The target is the RNA-binding protein KhpA from Candidatus Levybacteria.

Target sequence: MKDKLVTLVKSIVEQEDKVEVEESSEGGVVNLTIKVDPEEIGKVIGKGGKVIKSLRNVMKIAAMKQNIKVFVNLAENPQ

Starting nanobody, numbered sequentially along the chain: EVQLQESGGGLVQAGGSLRLSCAASGSSIRNYDAGWYRQAPGKQREVVAVILSNGIISYVDSVKGRFTISRDNAKNTVYLQMNSLKPEDTAVYYCNVEYLGLTQRDEWGKGTLVTVSS

Backbone model:
Amino acid sequence: MKDKLVTLVKSIVEQEDKVEVEESSEGGVVNLTIKVDPEEIGKVIGKGGKVIKSLRNVMKIAAMKQNIKVFVNLAENPQ
Amino acid sequence: EVQLQESGGGLVQAGGSLRLSCAASGSSIRNYDAGWYRQAPGKQREVVAVILSNGIISYVDSVKGRFTISRDNAKNTVYLQMNSLKPEDTAVYYCNVEYLGLTQRDEWGKGTLVTVSS
């Protein structure tokens, strides 16, 4: 799941080298946390949250095929 | 906070039908993704169907063509119509909704038992 999300985010941002995805598991959920250049957070969110919602939709459908429940979030602390 | 209560489970013969309901209270679930999950005895909980807030629907292959997920936002309720039931569909069925705010999180119902006899 992590590598798919990295690939998707890299297609959205210009500074691909700053894209990181942290993966953790808690309570039967795989949590994916996106880290990007702070100046590009708005690109990952998109107008009206449409980009982050699309990322969540794609990841949810992909995870469903593997019977994995996934959450996709942005990191709280932009650096 | 959203609270979920499933209903409509029971004992049914193979080939029969049931309609599960998941009533939400506390807040509107209009902008949540929703889904149905099931857990058979001794097995891991598995996804059955999802309905996203934008209307996209997806099913696990084993229920495609037999189960239909839907939602009624005016009633704050998610449904699972289950047709052509098989003994392997026997499980506790759980409703789940996912909040799509800044931090994604979810809420689970308590479950409703579906038993399909051969």
């Amino acid at each position: 799941m992590k590598d798919k999300l990295v690939t998707l985010v890299k297609s959205i941002v210009e500074q691909e080298d700053k894209v990181e995805v942290e993966e953790s598991s808690e309570g039967g959920v795989v949590n994916l946390t996106i880290k990007v250049d702070p100046e590009e957070i708005g690109k990952v969110i998109g107008k009206g949250g449409k980009v982050i919602k699309s990322l969540r939709n794609v990841m949810k459908i992909a995870a469903m095929k593997q019977n994995i429940k996934v959450f996709v979030n942005l990191a709280e602390n932009p650096q | 906070e959203v609270q979920l209560q499933e209903s409509g489970g029971g004992l049914v013969q193979a080939g029969g039908s049931l309609r599960l309901s998941c009533a939400a209270s506390g807040s509107s679930i209009r902008n949540y993704d929703a889904g149905w999950y099931r857990q058979a005895p001794g097995k891991q909980r598995e996804v059955v169907a999802v309905i996203l807030s934008n209307g996209i629907i997806s099913y696990v292959d084993s229920v495609k063509g037999r189960f239909t997920i839907s939602r009624d936002n005016a009633k704050n309720t998610v449904y699972l119509q289950m047709n052509s039931l098989k003994p392997e569909d026997t499980a506790v069925y759980y409703c789940n909704v996912e909040y799509l705010g800044l931090t994604q999180r979810d809420e689970w119902g308590k479950g409703t038992l579906v038993t399909v006899s051969s």

All structures here are computed, so every effect on binding is a prediction and not a measurement.

What happens when the starting nanobody takes Q104N and D106L, both in CDR3?

Prediction: The mutant scores far below the start, which remains the incumbent, or best design so far. Binder Q104 lies against target R56 and F71 and hydrogen-bonds to R56, V72 and N73, while binder D106 forms a salt bridge with target K69. Shortening one side chain and removing the other's charge could break these links, but the mutant has no reliable pose to show which matters.

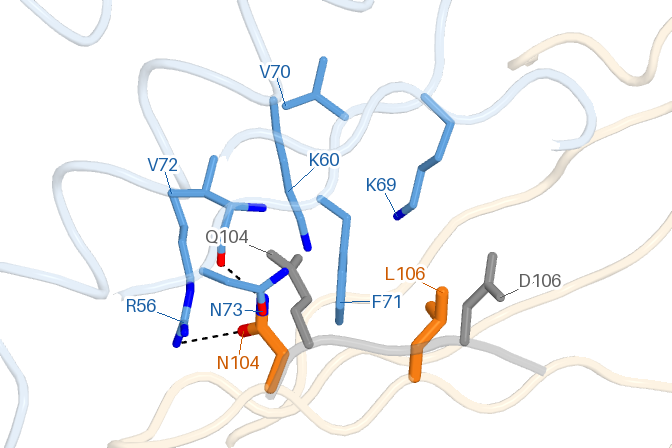
Q104N and D106L near target R56, K69, F71 and N73, with old side chains gray, new ones orange and target residues blue. In every panel, a dashed line is a polar contact in that particular model; a bond that most other predictions lack is treated as absent in the text.

How does the CDR3 pair G101Y and R105I fare?

Prediction: Predicted binding is sharply reduced. The backbone of binder G101 hydrogen-bonds to target R56, and binder R105 only grazes target F71. Glycine may allow a loop shape that tyrosine resists, though the mutant cannot be placed with confidence and either swap could be responsible.

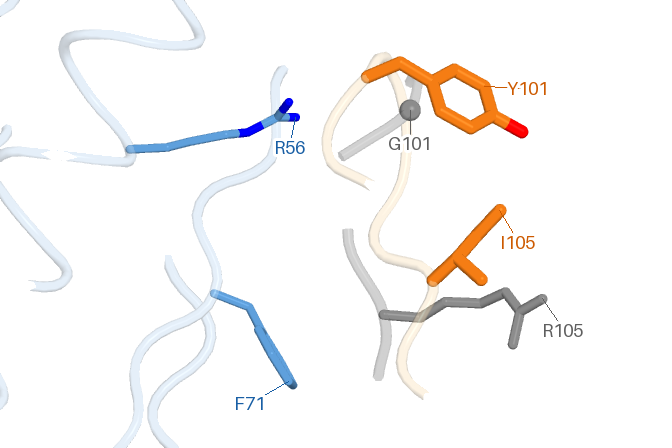
G101Y and R105I with target R56 and F71.

What do S58E in CDR2 and L102R in CDR3 do together?

Prediction: This mutant scores above the incumbent, and both swaps are carried forward. Binder S58 rests on target M64, and the longer glutamate reaches I61 as well. Binder L102 makes little contact, whereas arginine forms a salt bridge with target E76 and a hydrogen bond from its backbone to target R56. Wider packing, the charge pair or both could account for the gain.

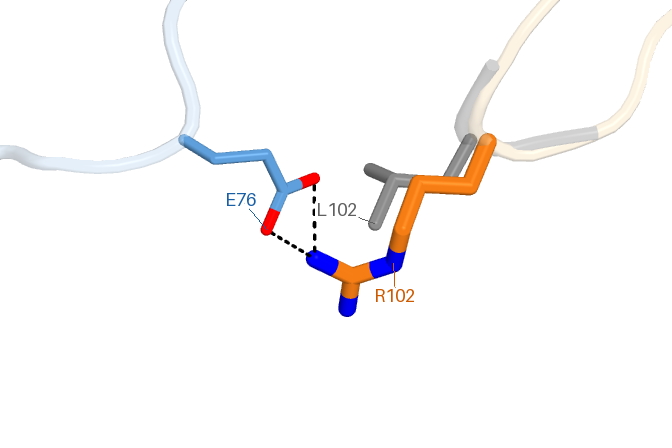
L102R with target E76.

What about D33W in CDR1 with T103Y in CDR3?

Prediction: The pair is predicted to be neutral and is not kept. Binder D33 gives up its salt bridge with target K60, while the tryptophan spreads over target R56, N57 and K60. Binder T103 only brushes target N73, but tyrosine presses against it and hydrogen-bonds to E76. Elsewhere, binder Y37 gains hydrogen bonds while L52, E98 and R102 lose contacts, so gains and losses may cancel.

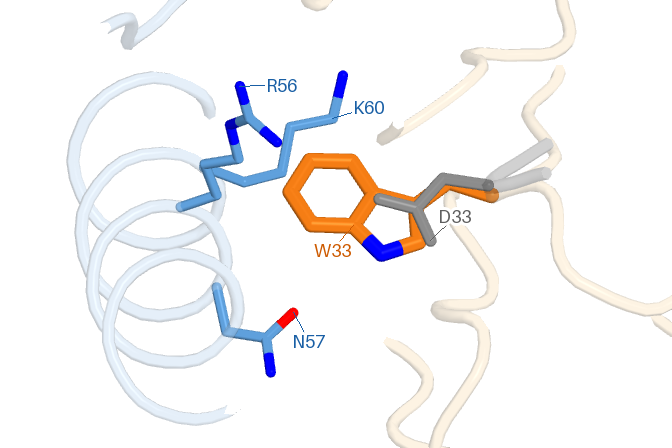
D33W with target R56, N57 and K60.

What is the effect of I56G in CDR2?

Prediction: Predicted binding is essentially unchanged, and the incumbent stays. Neither residue keeps contact with the target, which probably explains why the side chain is dispensable.

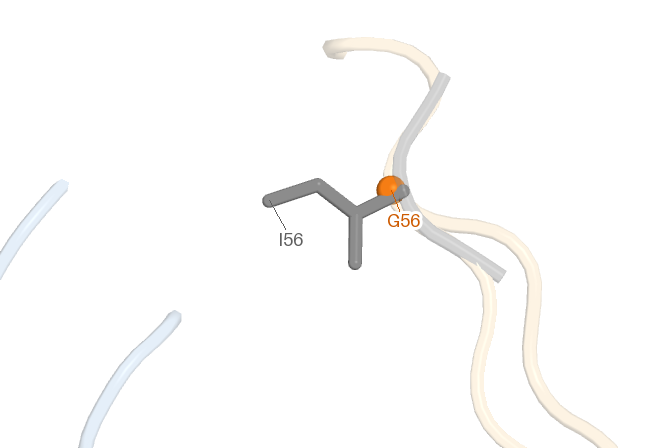
I56G, with no target residue close enough to draw.

And I57T, one position along?

Prediction: It scores about level with the incumbent and is set aside. Threonine makes this binder position more polar, but like isoleucine it finds no lasting partner on the target.

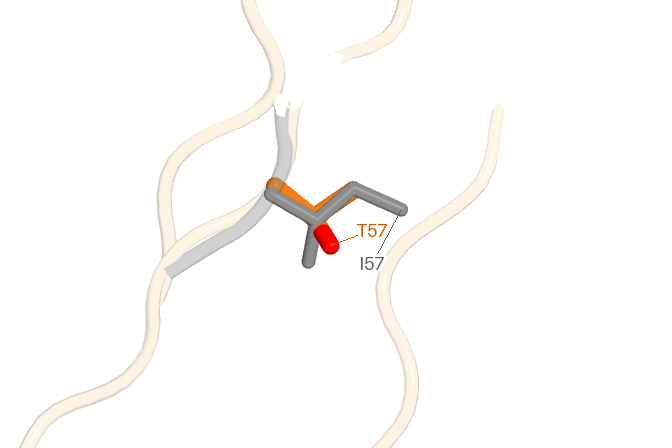
I57T, with no target residue within drawing range.

How does the nanobody respond to E98S in CDR3?

Prediction: The swap is predicted to be strongly deleterious. Binder E98 forms salt bridges with target K60 and K69 and lies against F71. With serine, no dependable binding pose emerges. Since this is the only change, it suggests that the site needs an acid able to reach both lysines, a role that short, uncharged serine cannot fill.

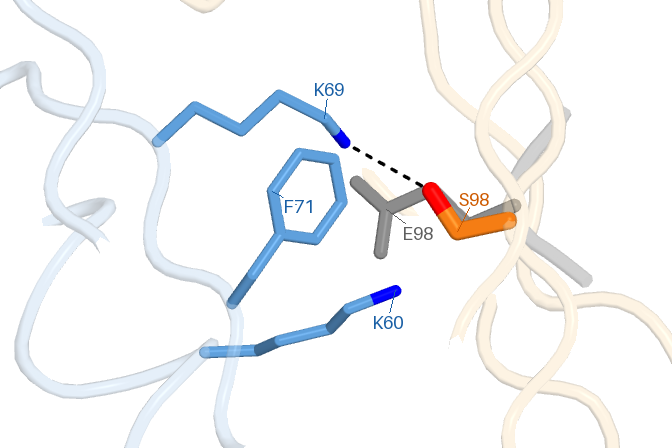
E98S with target K60, K69 and F71.

What comes of Y32L in CDR1?

Prediction: The mutant scores far above the incumbent and replaces it. Neither tyrosine nor leucine touches the target consistently, so direct contacts do not explain the gain. Elsewhere, binder R102 leaves target E76 and makes a backbone-to-backbone hydrogen bond with target L74. The smaller residue may act indirectly, letting CDR3 settle along the target's strand.

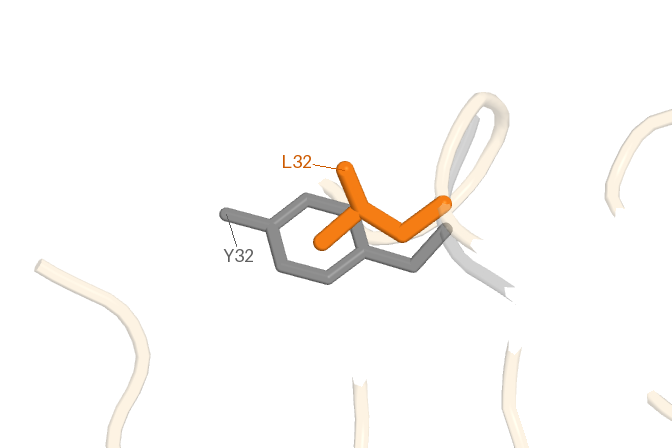
Y32L, with no target residue near enough to show.

Where do L52Y in CDR2 and R105P in CDR3 leave the design?

Prediction: It is predicted to bind much more weakly, and both swaps are dropped. Binder L52 sits against N57 and K60 on a target helix, while binder R105 hardly meets the target. Tyrosine might crowd the helix, or proline might distort CDR3, but the modeled pose is too uncertain to tell.

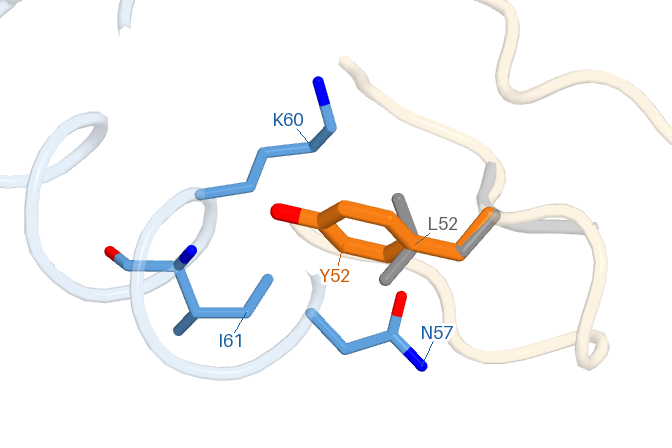
L52Y laid onto the earlier design's pose, with target N57, K60 and I61.

What if L52N is combined with Q104L?

Prediction: The mutant scores far below the incumbent. Asparagine takes away the nonpolar side chain that meets target N57 and K60, and leucine cannot make the side-chain hydrogen bonds of binder Q104 to target R56 and V72. Either loss is a plausible cause, and there is no trustworthy complex to inspect.

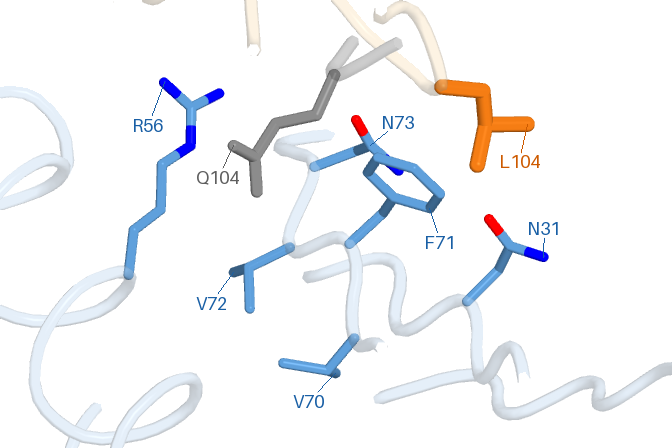
Q104L with target R56, F71, V72 and N73.

How do D33G and L52Y behave as a pair?

Prediction: Predicted binding is greatly reduced. Binder D33 and L52 both lean on target K60, so these swaps remove one of its neighbors and enlarge another. The mutant finds no convincing pose. L52Y has now appeared in two large losses, which casts suspicion on it without isolating it.

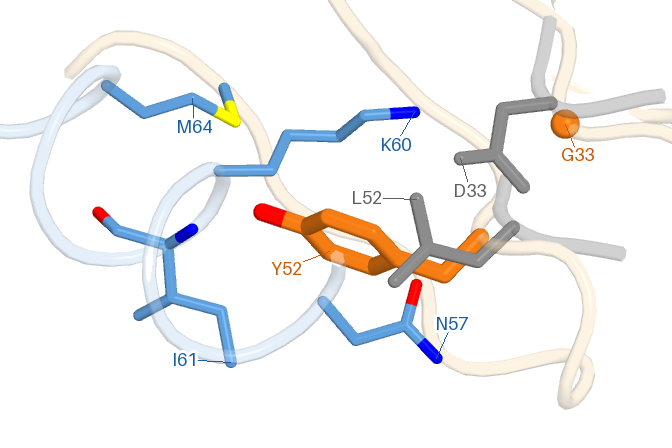
L52Y and D33G with target N57, K60, I61 and M64.

What follows from E58N in CDR2 and T103V in CDR3?

Prediction: Together they are predicted to be neutral, so the incumbent stands. Asparagine covers target I61 and M64 as glutamate does, suggesting that packing matters more than charge at binder position 58. Valine, like threonine, only skims target N73.

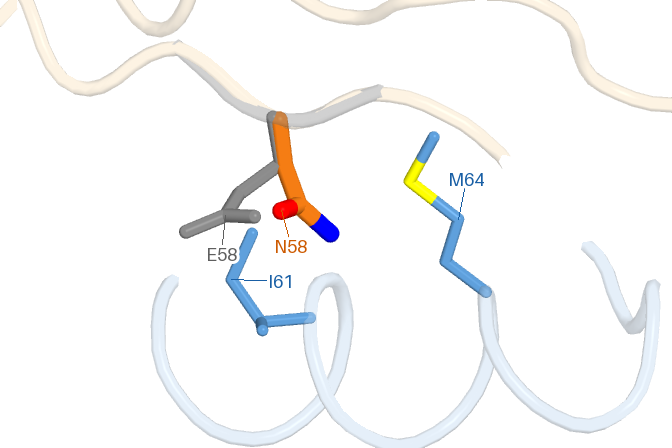
E58N with target I61 and M64.

How does a mutant with D33E and R105L compare?

Prediction: It scores far below the incumbent. Glutamate forms a salt bridge with target K60 in place of the aspartate's packing, and binder position 105 stays at the fringe of target F71. Some contacts appear elsewhere, but binder R102 loses its backbone bond to target L74. That loss may contribute, though the contacts do not readily explain so large a drop.

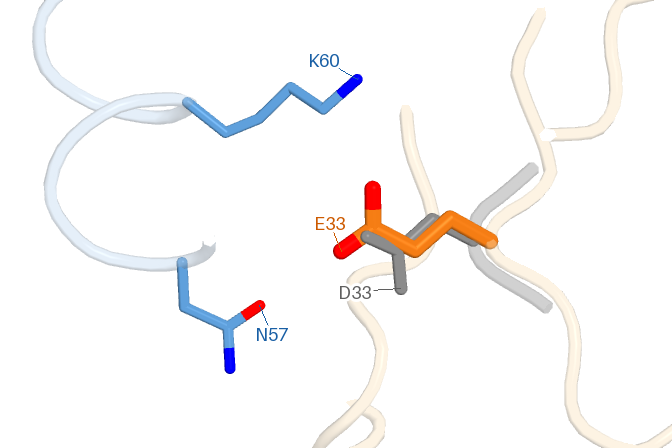
D33E with target N57 and K60.

What is expected of N54M in CDR2 with Q104W in CDR3?

Prediction: Predicted binding is about unchanged, and neither swap is adopted. Where binder N54 only brushes target N57, methionine lies on target K53 and S54. Tryptophan keeps the glutamine's packing on target R56 and F71 and its hydrogen bonds to V72 and N73, but not the one to R56. Binder S53 gains bonds to target N57, perhaps helping to offset the backbone bonds lost by binder G101 and R102.

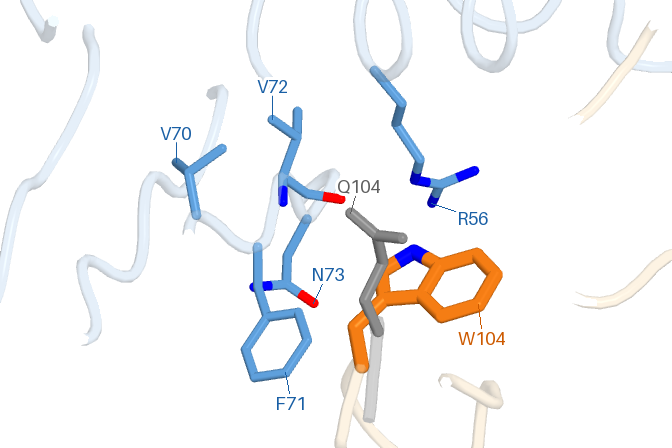
Q104W with target R56, F71, V72 and N73.

What happens when I57T is paired with L100S in CDR3?

Prediction: The mutant is predicted to bind more tightly and becomes the incumbent, with both swaps. Binder position 57 remains off the target, and position 100 only grazes target R56 before and after. New hydrogen bonds join binder Y37 to target K69 and binder S53 to target K53. Because I57T alone is neutral in an earlier incumbent, an indirect effect of L100S seems the likelier cause.

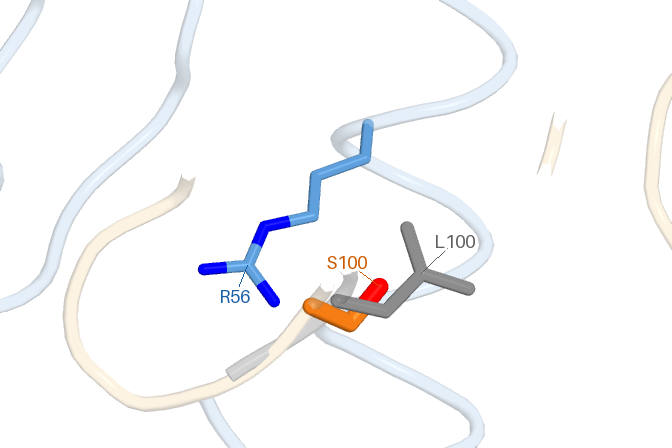
L100S with target R56.

How do Y59W in CDR2 and D106L in CDR3 turn out?

Prediction: They are predicted to be strongly deleterious together. Either aromatic residue at binder position 59 makes only glancing contact with target M64. Leucine at 106 still meets target F71 but loses the salt bridge to K69, and binder Y37 loses its hydrogen bond to that lysine too. New framework packing on target V29 and I68 apparently cannot make up for these and other lost contacts.

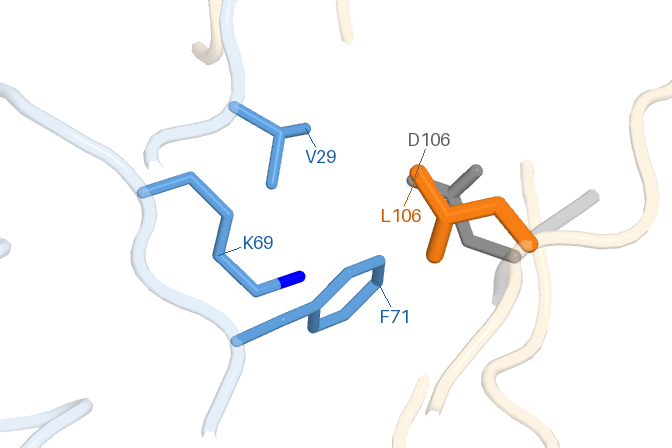
D106L with target V29, K69 and F71.

What do the CDR3 swaps S100A and R102H bring?

Prediction: Predicted binding is reduced. Alanine, like serine, scarcely reaches target R56. Histidine keeps the arginine's backbone bond and packing with target L74 and adds contact with E76, while binder S53 loses its hydrogen bond to target K53. That bond, the serine hydroxyl or the arginine's charge could matter, but this mutant cannot separate them.

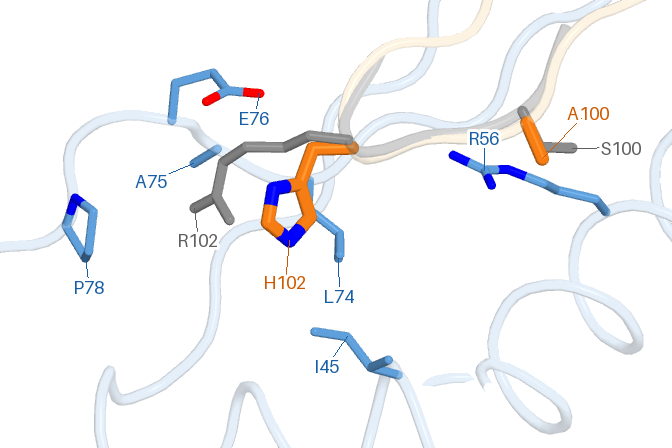
R102H and S100A with target R56, L74 and E76.

And R102L with R105Y, also in CDR3?

Prediction: This mutant scores below the incumbent. Leucine preserves the contacts with target L74 and adds a backbone bond to R56, and tyrosine stays as marginal to target F71 as arginine is. Binder Q104, however, loses its hydrogen bond to target R56. The decline may reflect that loss or the removal of two charges from the loop.

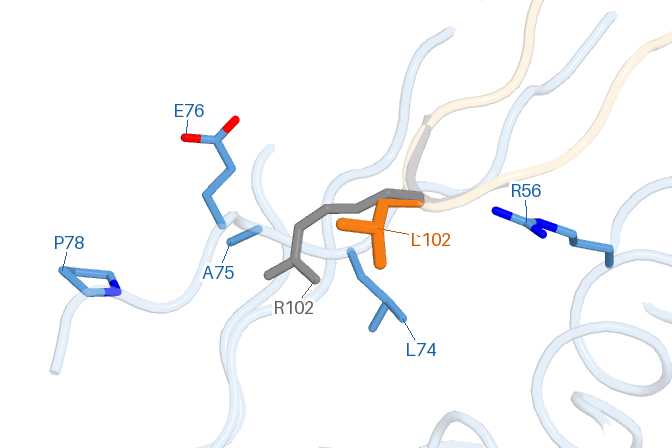
R102L with target R56, L74 and E76.

Which design is best overall?

Prediction: The nanobody carrying Y32L, I57T, S58E, L100S and L102R, which scores far above the start and has a confidently modeled interface.

Its sequence: EVQLQESGGGLVQAGGSLRLSCAASGSSIRNLDAGWYRQAPGKQREVVAVILSNGITEYVDSVKGRFTISRDNAKNTVYLQMNSLKPEDTAVYYCNVEYSGRTQRDEWGKGTLVTVSS

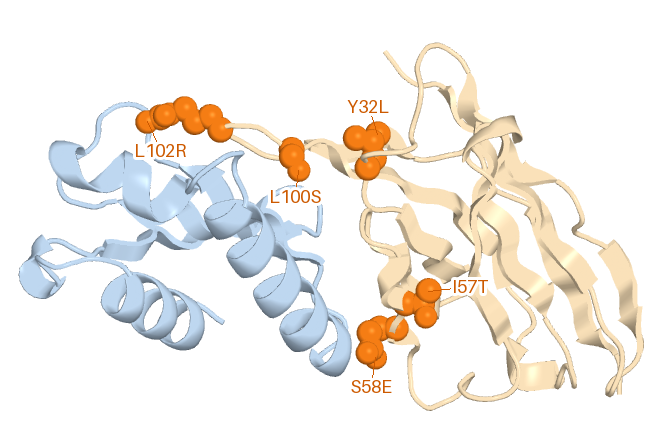
The whole final complex, with the target pale blue, the binder pale orange and side chains that differ from the start as orange spheres.

What does this target want from a binder?

Prediction: The models favor acids and hydrogen-bonding groups facing the target's lysines. The clearest case is binder E98, between target K60 and K69. Binder D106, Y37 and N96 also engage K69, while binder D33 pairs with target K53 and K60. Along the target helix, the predictions favor packing from binder L52 on N57 and K60, from binder V47 and V50 on M64, and from glutamate or asparagine at binder position 58 on I61 and M64.

They also favor a CDR3 that follows the target strand from F71 to L74. Binder position 104 appears to suit a side chain that both packs and donates a hydrogen bond, as glutamine and tryptophan do. Arginine is the favored residue at 102, although its final hydrogen bond is through the backbone. Away from close contact, leucine is favored at binder position 32, and probably serine at 100.

The predictions argue against trading E98 for a small neutral residue. Less firmly, since the evidence comes from paired swaps, they argue against making binder D106 hydrophobic, changing D33 to glycine or glutamate, or replacing L52, G101 or R105.